Scientist: The target is the plasmid stabilization system protein ParE from Pedobacter: MELSVSFSEEAYETLFAIGVFLEDSWGYEYANKFINSVYQKIDLVAIQPFIYEPISLDNNVRKGVISKFTSFYYQVYEKEIRILFFFDNRQEPLIT

The starting binder is a nanobody: DVQLVESGGGLVQPGGSLRLSCAASGFSISNYVMGWFRQAPGKEREFIGAISRGGRFTNYAISERGRFTISRDNSKNTLYLQMNSLRPEDTAVYYCAAIELRGVRGSDESNVAYWGQGTLVTVSS

Modelled complex:
């Protein structure tokens, strides 16, 4: 394991909101599989930080995939990856 | 009659630990995201953290991450807050809250359906 992982405040908030939505919609077991998939994918990018291409040349933000419906966005620094936020296309927007 | 009653507050020395409870009556907490807030003297009430209906997901204010743990026991209709490594600045009245989330943050007080009465925690040597 080469890189450490940090979460932005928005990453914590968006993961919580998605988790609540999934638990409310499809129950605890579905939500549990989701969070396990999140951590599996974060572990992958901590070892292979460049596995996903940047979505913008200017800000070096990369889009990782949790599932067909859920993505996460991250940046790679010298000794860490920073998880910026999560997005699920089934939920209502967090920001008006 | 809907009621949330916090307990477990009191005087504790810096570095100490305290566990707060919040007992609900008149409704089931299993239907709500539950949260903890606090208000120090002369300050605005601030968010501490929230926990999903089934307990699988928690979110904490950055300043409290690592020191405080929220848990719930839906069968006892009770919410808990475990506070460790307490500091004088943690002195406040602590409130539990039942929150209605519709795709919004647990920190947004406008979504609180029910507030507790509050319990005073004093951290002093």

How does it sit on the target?

Colleague: All structures and binding changes here are computed predictions rather than observations. Numbering runs sequentially along each chain, with no antibody scheme. The nanobody covers a mostly helical surface, surrounding target F16 with V33 from CDR1 and A50, F57 and N59 from CDR2. F57 also reaches target G19, A31, F34 and I35. Binder S52 and the backbones of R53 and G54 hydrogen-bond to target E23, while R53 forms a salt bridge with target D24 and R56 lies against target Y28. In CDR3, L101 meets target V20 and R105 meets target E13. Framework residues I62 and R65 contact target E9.

Scientist: Taking that as the parent sequence, what does A50F+S52Y do?

Colleague: It gives a much poorer predicted binder, with no reliable pose. In the parent, little A50 fits against target F16 and S52 hydrogen-bonds to target E23. Two aromatic rings probably crowd this close approach, though their effects can't be separated.

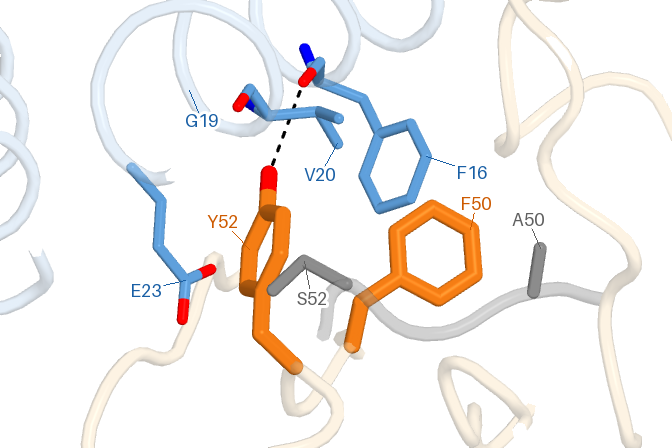
S52Y and A50F near target F16, G19, V20 and E23, with old side chains gray, new ones orange and target residues blue. Throughout, dashed lines are the polar contacts of just the one model drawn; the discussion ignores those that don't recur across predictions.

Scientist: What about S52R+F57V+R105H?

Colleague: This variant is a far poorer predicted binder, and its placement is uncertain. Arginine complements target E23 in charge but may be too long for the serine's site. Valine has much less reach than F57, and histidine weakens the positive charge beside target E13.

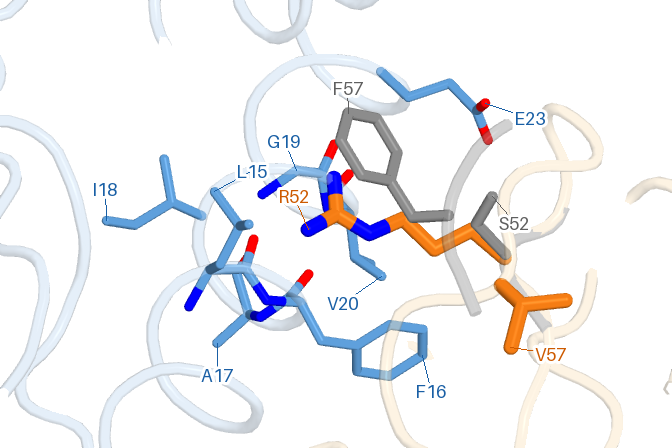
F57V and S52R laid onto the parent's pose, near target F16, G19, V20 and E23.

Scientist: How does T58M+N59F fare?

Colleague: It is a much poorer predicted binder. Binder T58 only grazes target F16, while N59 rests against it. A second phenylalanine could in principle stack there, but no dependable complex emerges to support that idea.

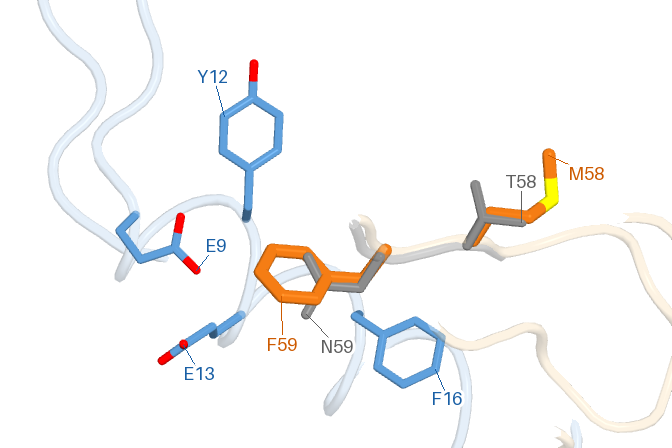
N59F and T58M overlaid on the parent's pose, with target E9, Y12, E13 and F16.

Scientist: And V33A+G55K+N59Y?

Colleague: Again a far poorer predicted binder, without a settled pose. Two of the binder's contacts with target F16 change together, one shrinking and one growing. Lysine also replaces a glycine that hardly meets target E23 but may help CDR2 turn.

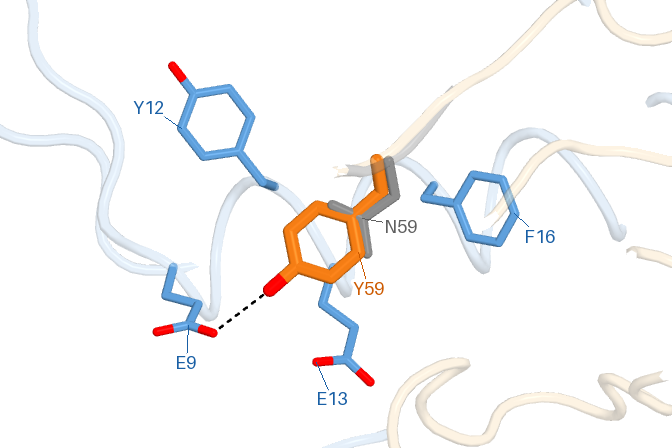
N59Y beside target E9, Y12, E13 and F16.

Scientist: What happens with S52M+G54K+R102K?

Colleague: The result is a much poorer predicted binder whose contacts can't be trusted. Methionine lacks the hydroxyl that S52 offers target E23, and lysine adds bulk where the G54 backbone approaches the same glutamate. Binder R102 has no consistent target contact, so I suspect the CDR2 mutations.

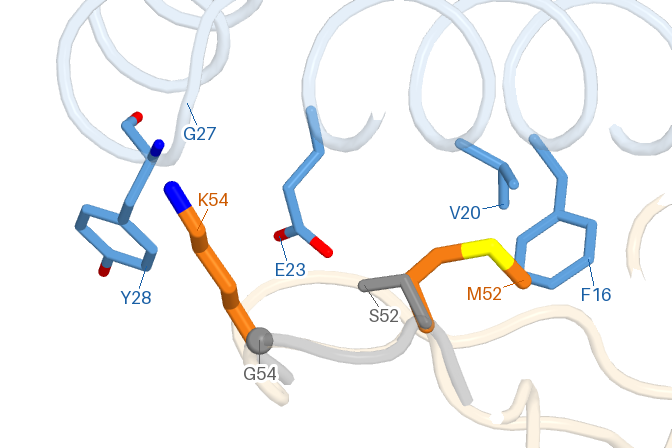
S52M and G54K placed on the parent's pose, near target F16, V20, E23 and Y28.

Scientist: How does I51F+F57H+G106W compare?

Colleague: It is a poorer predicted binder, with no clear docking arrangement. Histidine keeps a ring at 57 but is more polar, which may suit the patch around target F16, F34 and I35 less well. Binder I51 and G106 have little or no target contact, though enlarging them could disturb the loops.

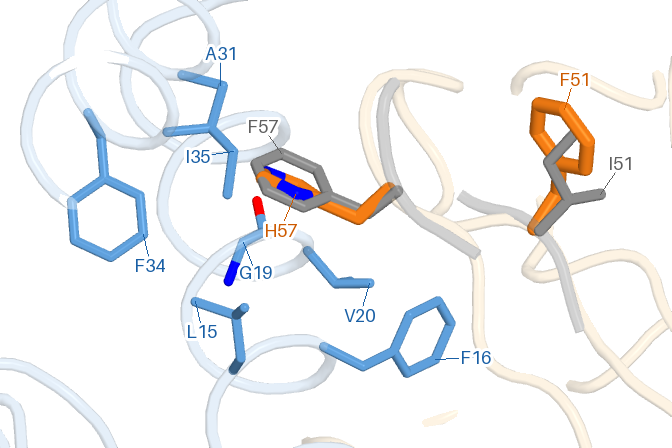
F57H and I51F superposed on the parent's pose, with target F16, G19, A31, F34 and I35.

Scientist: What does V33T+F57I+N59F give?

Colleague: A far poorer predicted binder. All three positions border target F16: threonine adds polarity, isoleucine branches close to the backbone, and phenylalanine adds bulk. They may spoil the fit around that ring, but the pose is too uncertain to tell.

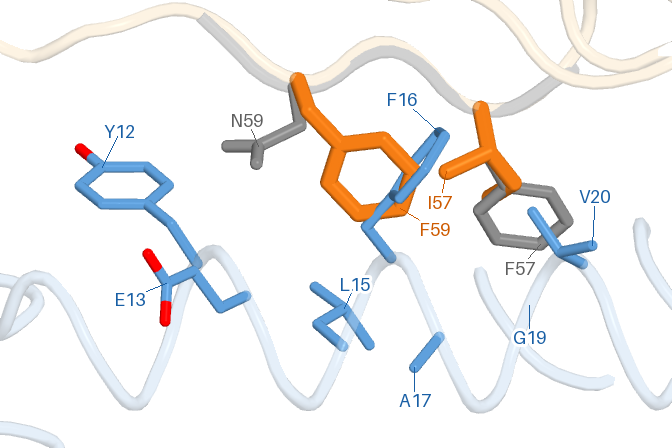
F57I and N59F laid onto the parent's pose, near target Y12, E13, F16 and G19.

Scientist: And G54S+R56Y+R105Q?

Colleague: It is a comparable predicted binder, so the parent sequence stays. S54 keeps the backbone hydrogen bond to target E23 and adds one from its side chain. Y56 preserves the arginine's contacts with target Y28, N32 and I35. However, Q105 only brushes target E13, and binder R53 and F57 lose packing against target D24 and F34, respectively. The gains and losses may cancel.

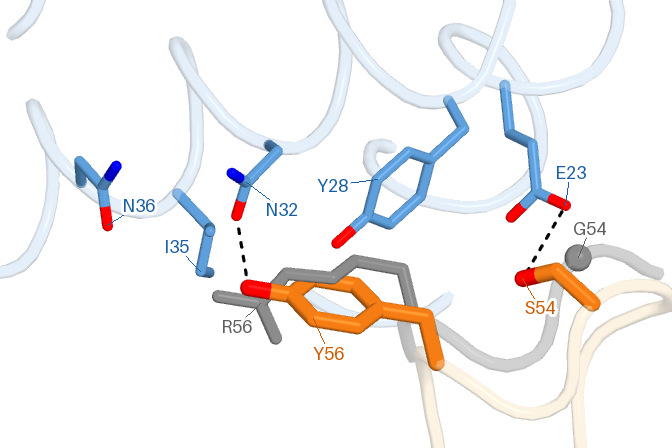
R56Y and G54S with target E23, Y28, N32 and I35.

Scientist: What about G54A+V104E?

Colleague: That is a better predicted binder, and it becomes the parent sequence. A54 retains the backbone hydrogen bond to target E23 and adds packing against E23 and Y28, plausibly filling a small gap with its methyl group. Binder 104 goes from no regular contact to a glancing one with target A17. The alanine offers the clearer explanation, but neither mutation appears alone.

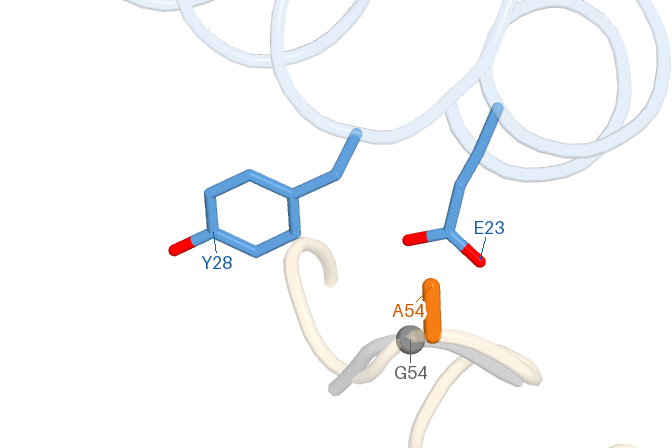
G54A next to target E23 and Y28.

Scientist: From that parent, how does F57L+N59Y do?

Colleague: It comes out a much poorer predicted binder and can't be placed reliably. Both original residues touch target F16. Shrinking one while enlarging the other may distort the pocket around it, though the pair doesn't show which mutation is responsible.

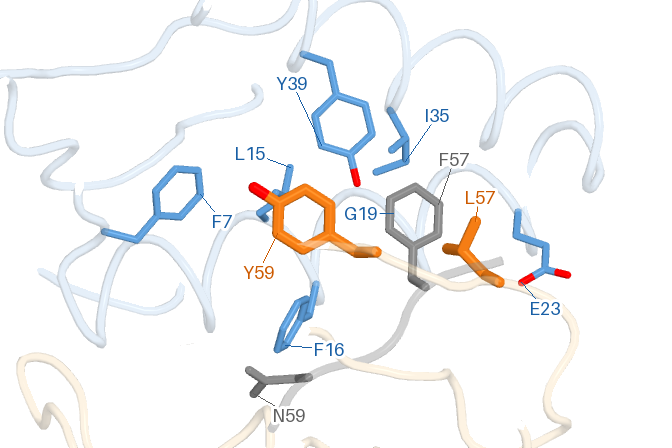
F57L and N59Y near target F16, G19, E23 and I35.

Scientist: What is the effect of V33I+A54K+G55F?

Colleague: It makes a far poorer predicted binder, lacking a convincing pose. Binder V33 lies against target F16 and V20, A54 fits against target E23 and Y28, and G55 skims those last two. Every mutation adds volume, so crowding is a reasonable guess.

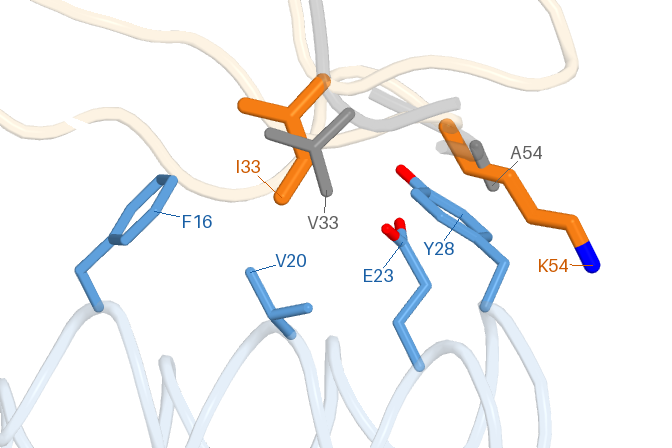
A54K and V33I with target F16, V20, E23 and Y28.

Scientist: And A54V+N59Y?

Colleague: This is a poorer predicted binder, and the contacts don't explain why. V54 keeps the alanine's interactions. Y59 still touches target F16, reaches Y12, and hydrogen-bonds to E9 and E13. Binder R65 gains a salt bridge to target E9, while R56 loses packing on target N32. More contacts need not mean a better fit.

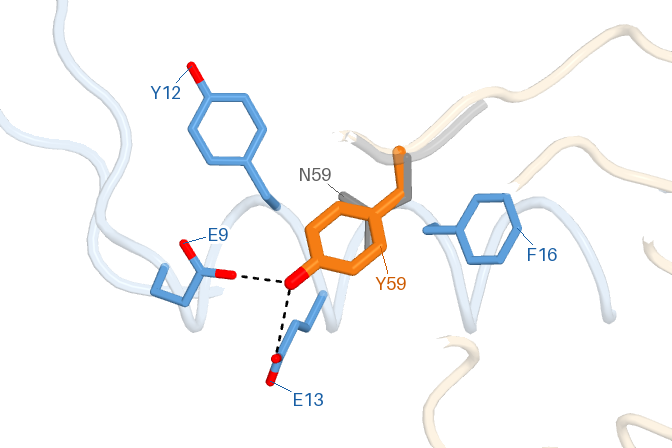
N59Y among target E9, Y12, E13 and F16.

Scientist: Where does F57S+R102H land?

Colleague: It is a much poorer predicted binder, with an unresolved pose. Serine can't cover the hydrophobic surface that F57 spans between target F16 and I35. That seems the likelier cause, since binder R102 has no stable partner on the target.

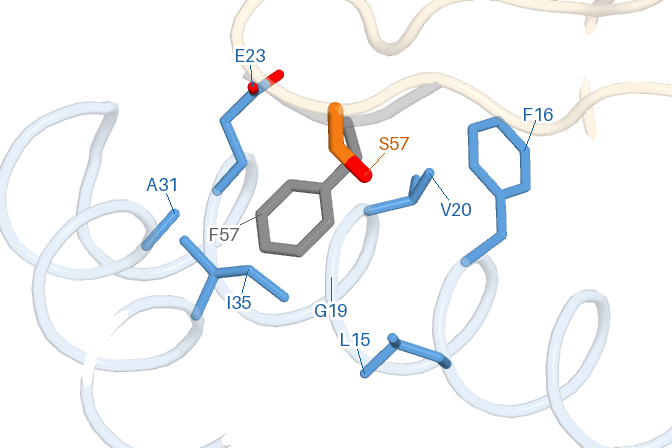
F57S overlaid on the parent's pose, with target F16, G19, A31 and I35.

Scientist: What does R53K+G106V do?

Colleague: It yields a much better predicted binder, and both mutations carry forward. K53 keeps the arginine's salt bridge to target D24 and backbone hydrogen bond to E23. Where G106 has no lasting contact, V106 presses against target F16 and makes a backbone hydrogen bond to E13. This extra CDR3 anchor may explain the gain, although the lysine could contribute.

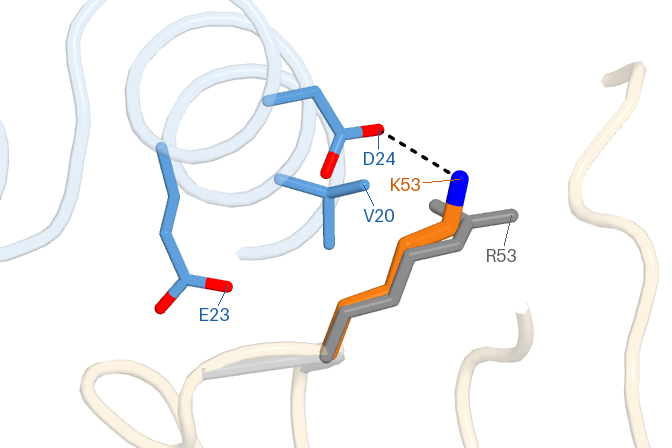
R53K beside target V20, E23 and D24.

Scientist: How about F57S+S107K on that sequence?

Colleague: The variant is a poorer predicted binder and docks differently. In this parent, S107 hydrogen-bonds to target E13 through both backbone and side chain, whereas K107 pairs with target E23. S57 touches target F16 and A17 but loses G19, A31, F34 and I35. The new salt bridge apparently doesn't repay those losses.

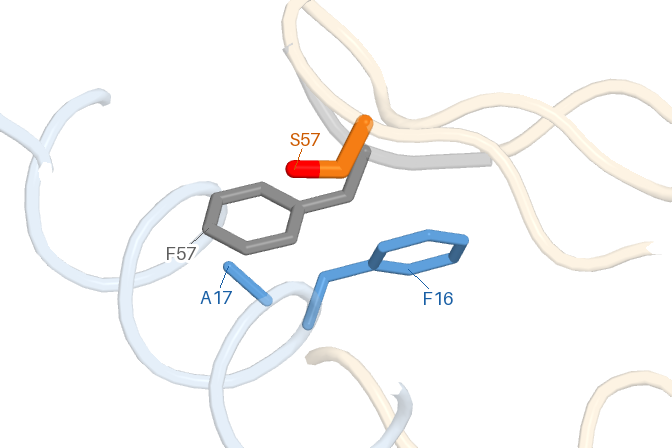
F57S near target F16 and A17, with the parent laid onto the new pose.

Scientist: And K53T+L101I+V106Y?

Colleague: A far poorer predicted binder, with a shifted pose. T53 leaves target E23 and D24 for Y12 and E13, giving up the salt bridge. I101 meets target Y12 instead of F16, A17 and V20. Y106 stays on target F16 but loses the backbone bond to E13. Several anchors seem to give way together.

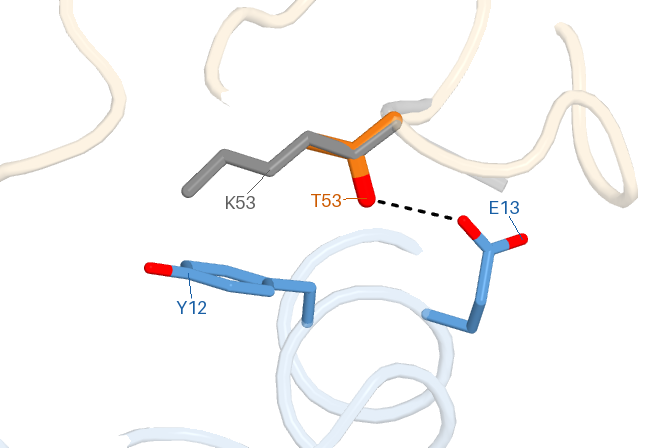
K53T near target Y12 and E13, with the parent superposed on the new pose.

Scientist: What comes of I51P+S107R?

Colleague: It is a much poorer predicted binder, with no trustworthy geometry. Binder I51 scarcely contacts target F16, but proline removes a backbone hydrogen-bond donor and may deform the start of CDR2. Arginine may be too long to reproduce the bonds from S107 to target E13.

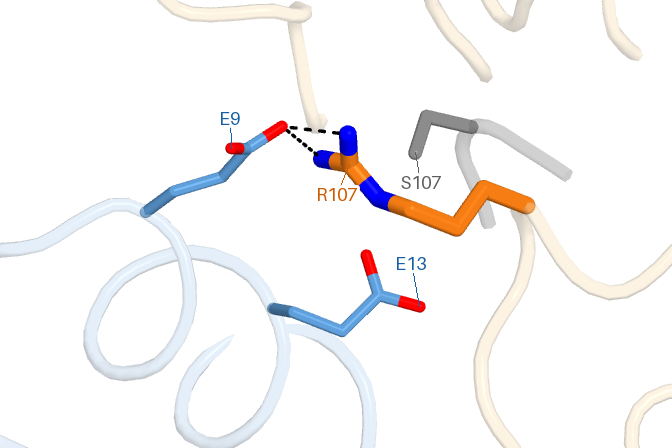
S107R with target E9 and E13.

Scientist: How does A50I+S107K turn out?

Colleague: It is a poorer predicted binder. K107 trades the serine's hydrogen bonds to target E13 for a salt bridge. I50 still meets target F16, but binder V33 loses its packing on F16 and V20, and R56 loses target A31. The larger side chains may hold the surfaces apart.

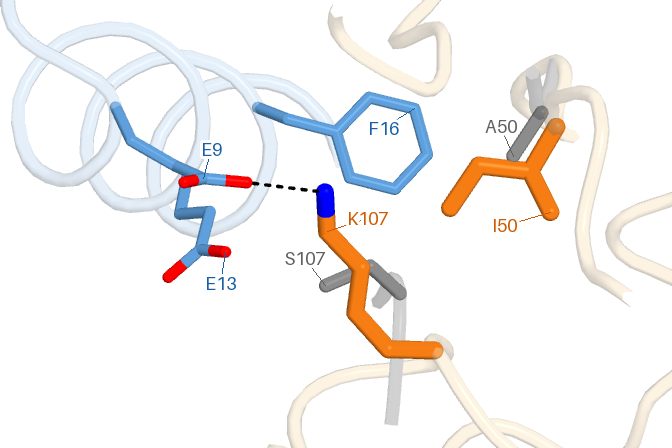
S107K and A50I near target E9, E13 and F16.

Scientist: What about A54S+R56H+F57L?

Colleague: This one is a better predicted binder and becomes the parent sequence. S54 offers target E23 a side-chain hydrogen bond in place of the alanine's packing and backbone bond. H56 keeps only target Y28 among the arginine's partners. L57 holds target F16 and G19, exchanging A31, F34 and I35 for Y28. Binder K53 also loses its backbone bond to target E23, and R105 its salt bridge to E13. With so much lost, the contacts don't readily explain the gain, but position 57 evidently needn't be aromatic in this combination.

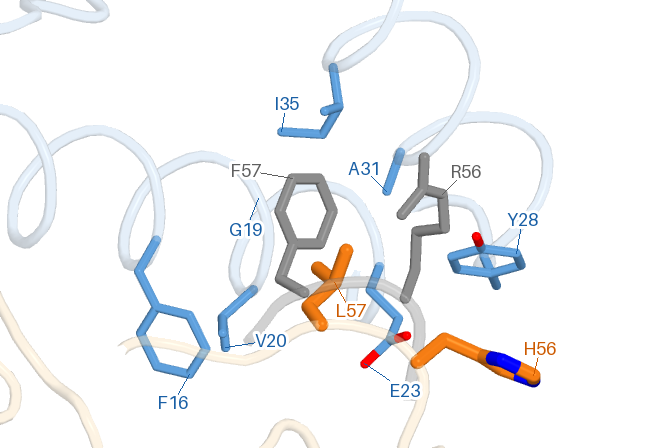
F57L and R56H with target F16, G19, E23, Y28, A31 and I35.

Scientist: Which design is best overall?

Colleague: The one carrying R53K+G54S+R56H+F57L+V104E+G106V, a far better predicted binder than the start, with a confidently modelled interface. Its sequence is: DVQLVESGGGLVQPGGSLRLSCAASGFSISNYVMGWFRQAPGKEREFIGAISKSGHLTNYAISERGRFTISRDNSKNTLYLQMNSLRPEDTAVYYCAAIELRGERVSDESNVAYWGQGTLVTVSS

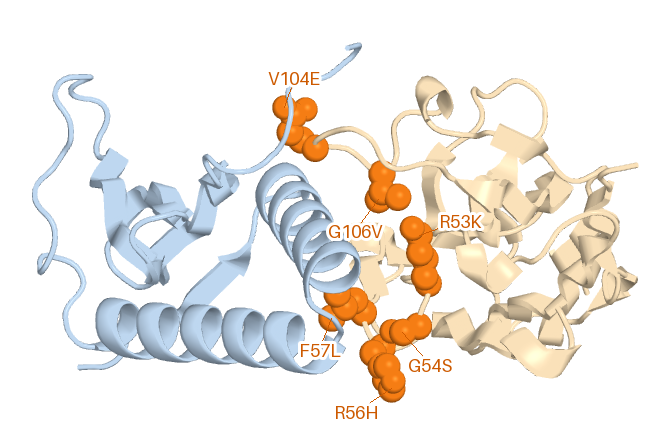
The whole final complex, with the target pale blue, the binder pale orange and side chains that differ from the start as orange spheres.

Scientist: So what does this target want from a binder?

Colleague: The predictions favor a snug, largely hydrophobic enclosure for target F16, built from binder V33, A50, N59, L101 and V106, with leucine or phenylalanine at 57. Around it, they favor short hydrogen-bond donors for the target's glutamates: S52 and S54 for E23, and S107 plus the backbone at 106 for E13. Alanine also fits at 54, and a positive side chain at 53 pairs with target D24.

They disfavor variants with bulky residues at 50 or 52, lysine at 54, aromatics at 59, polar or beta-branched residues at 57, or long basic side chains at 107. Those mutations all come in combinations, so individual blame is an inference. Still, on this acidic surface, predicted binding seems to depend more on side chains of the right size than on added positive charge.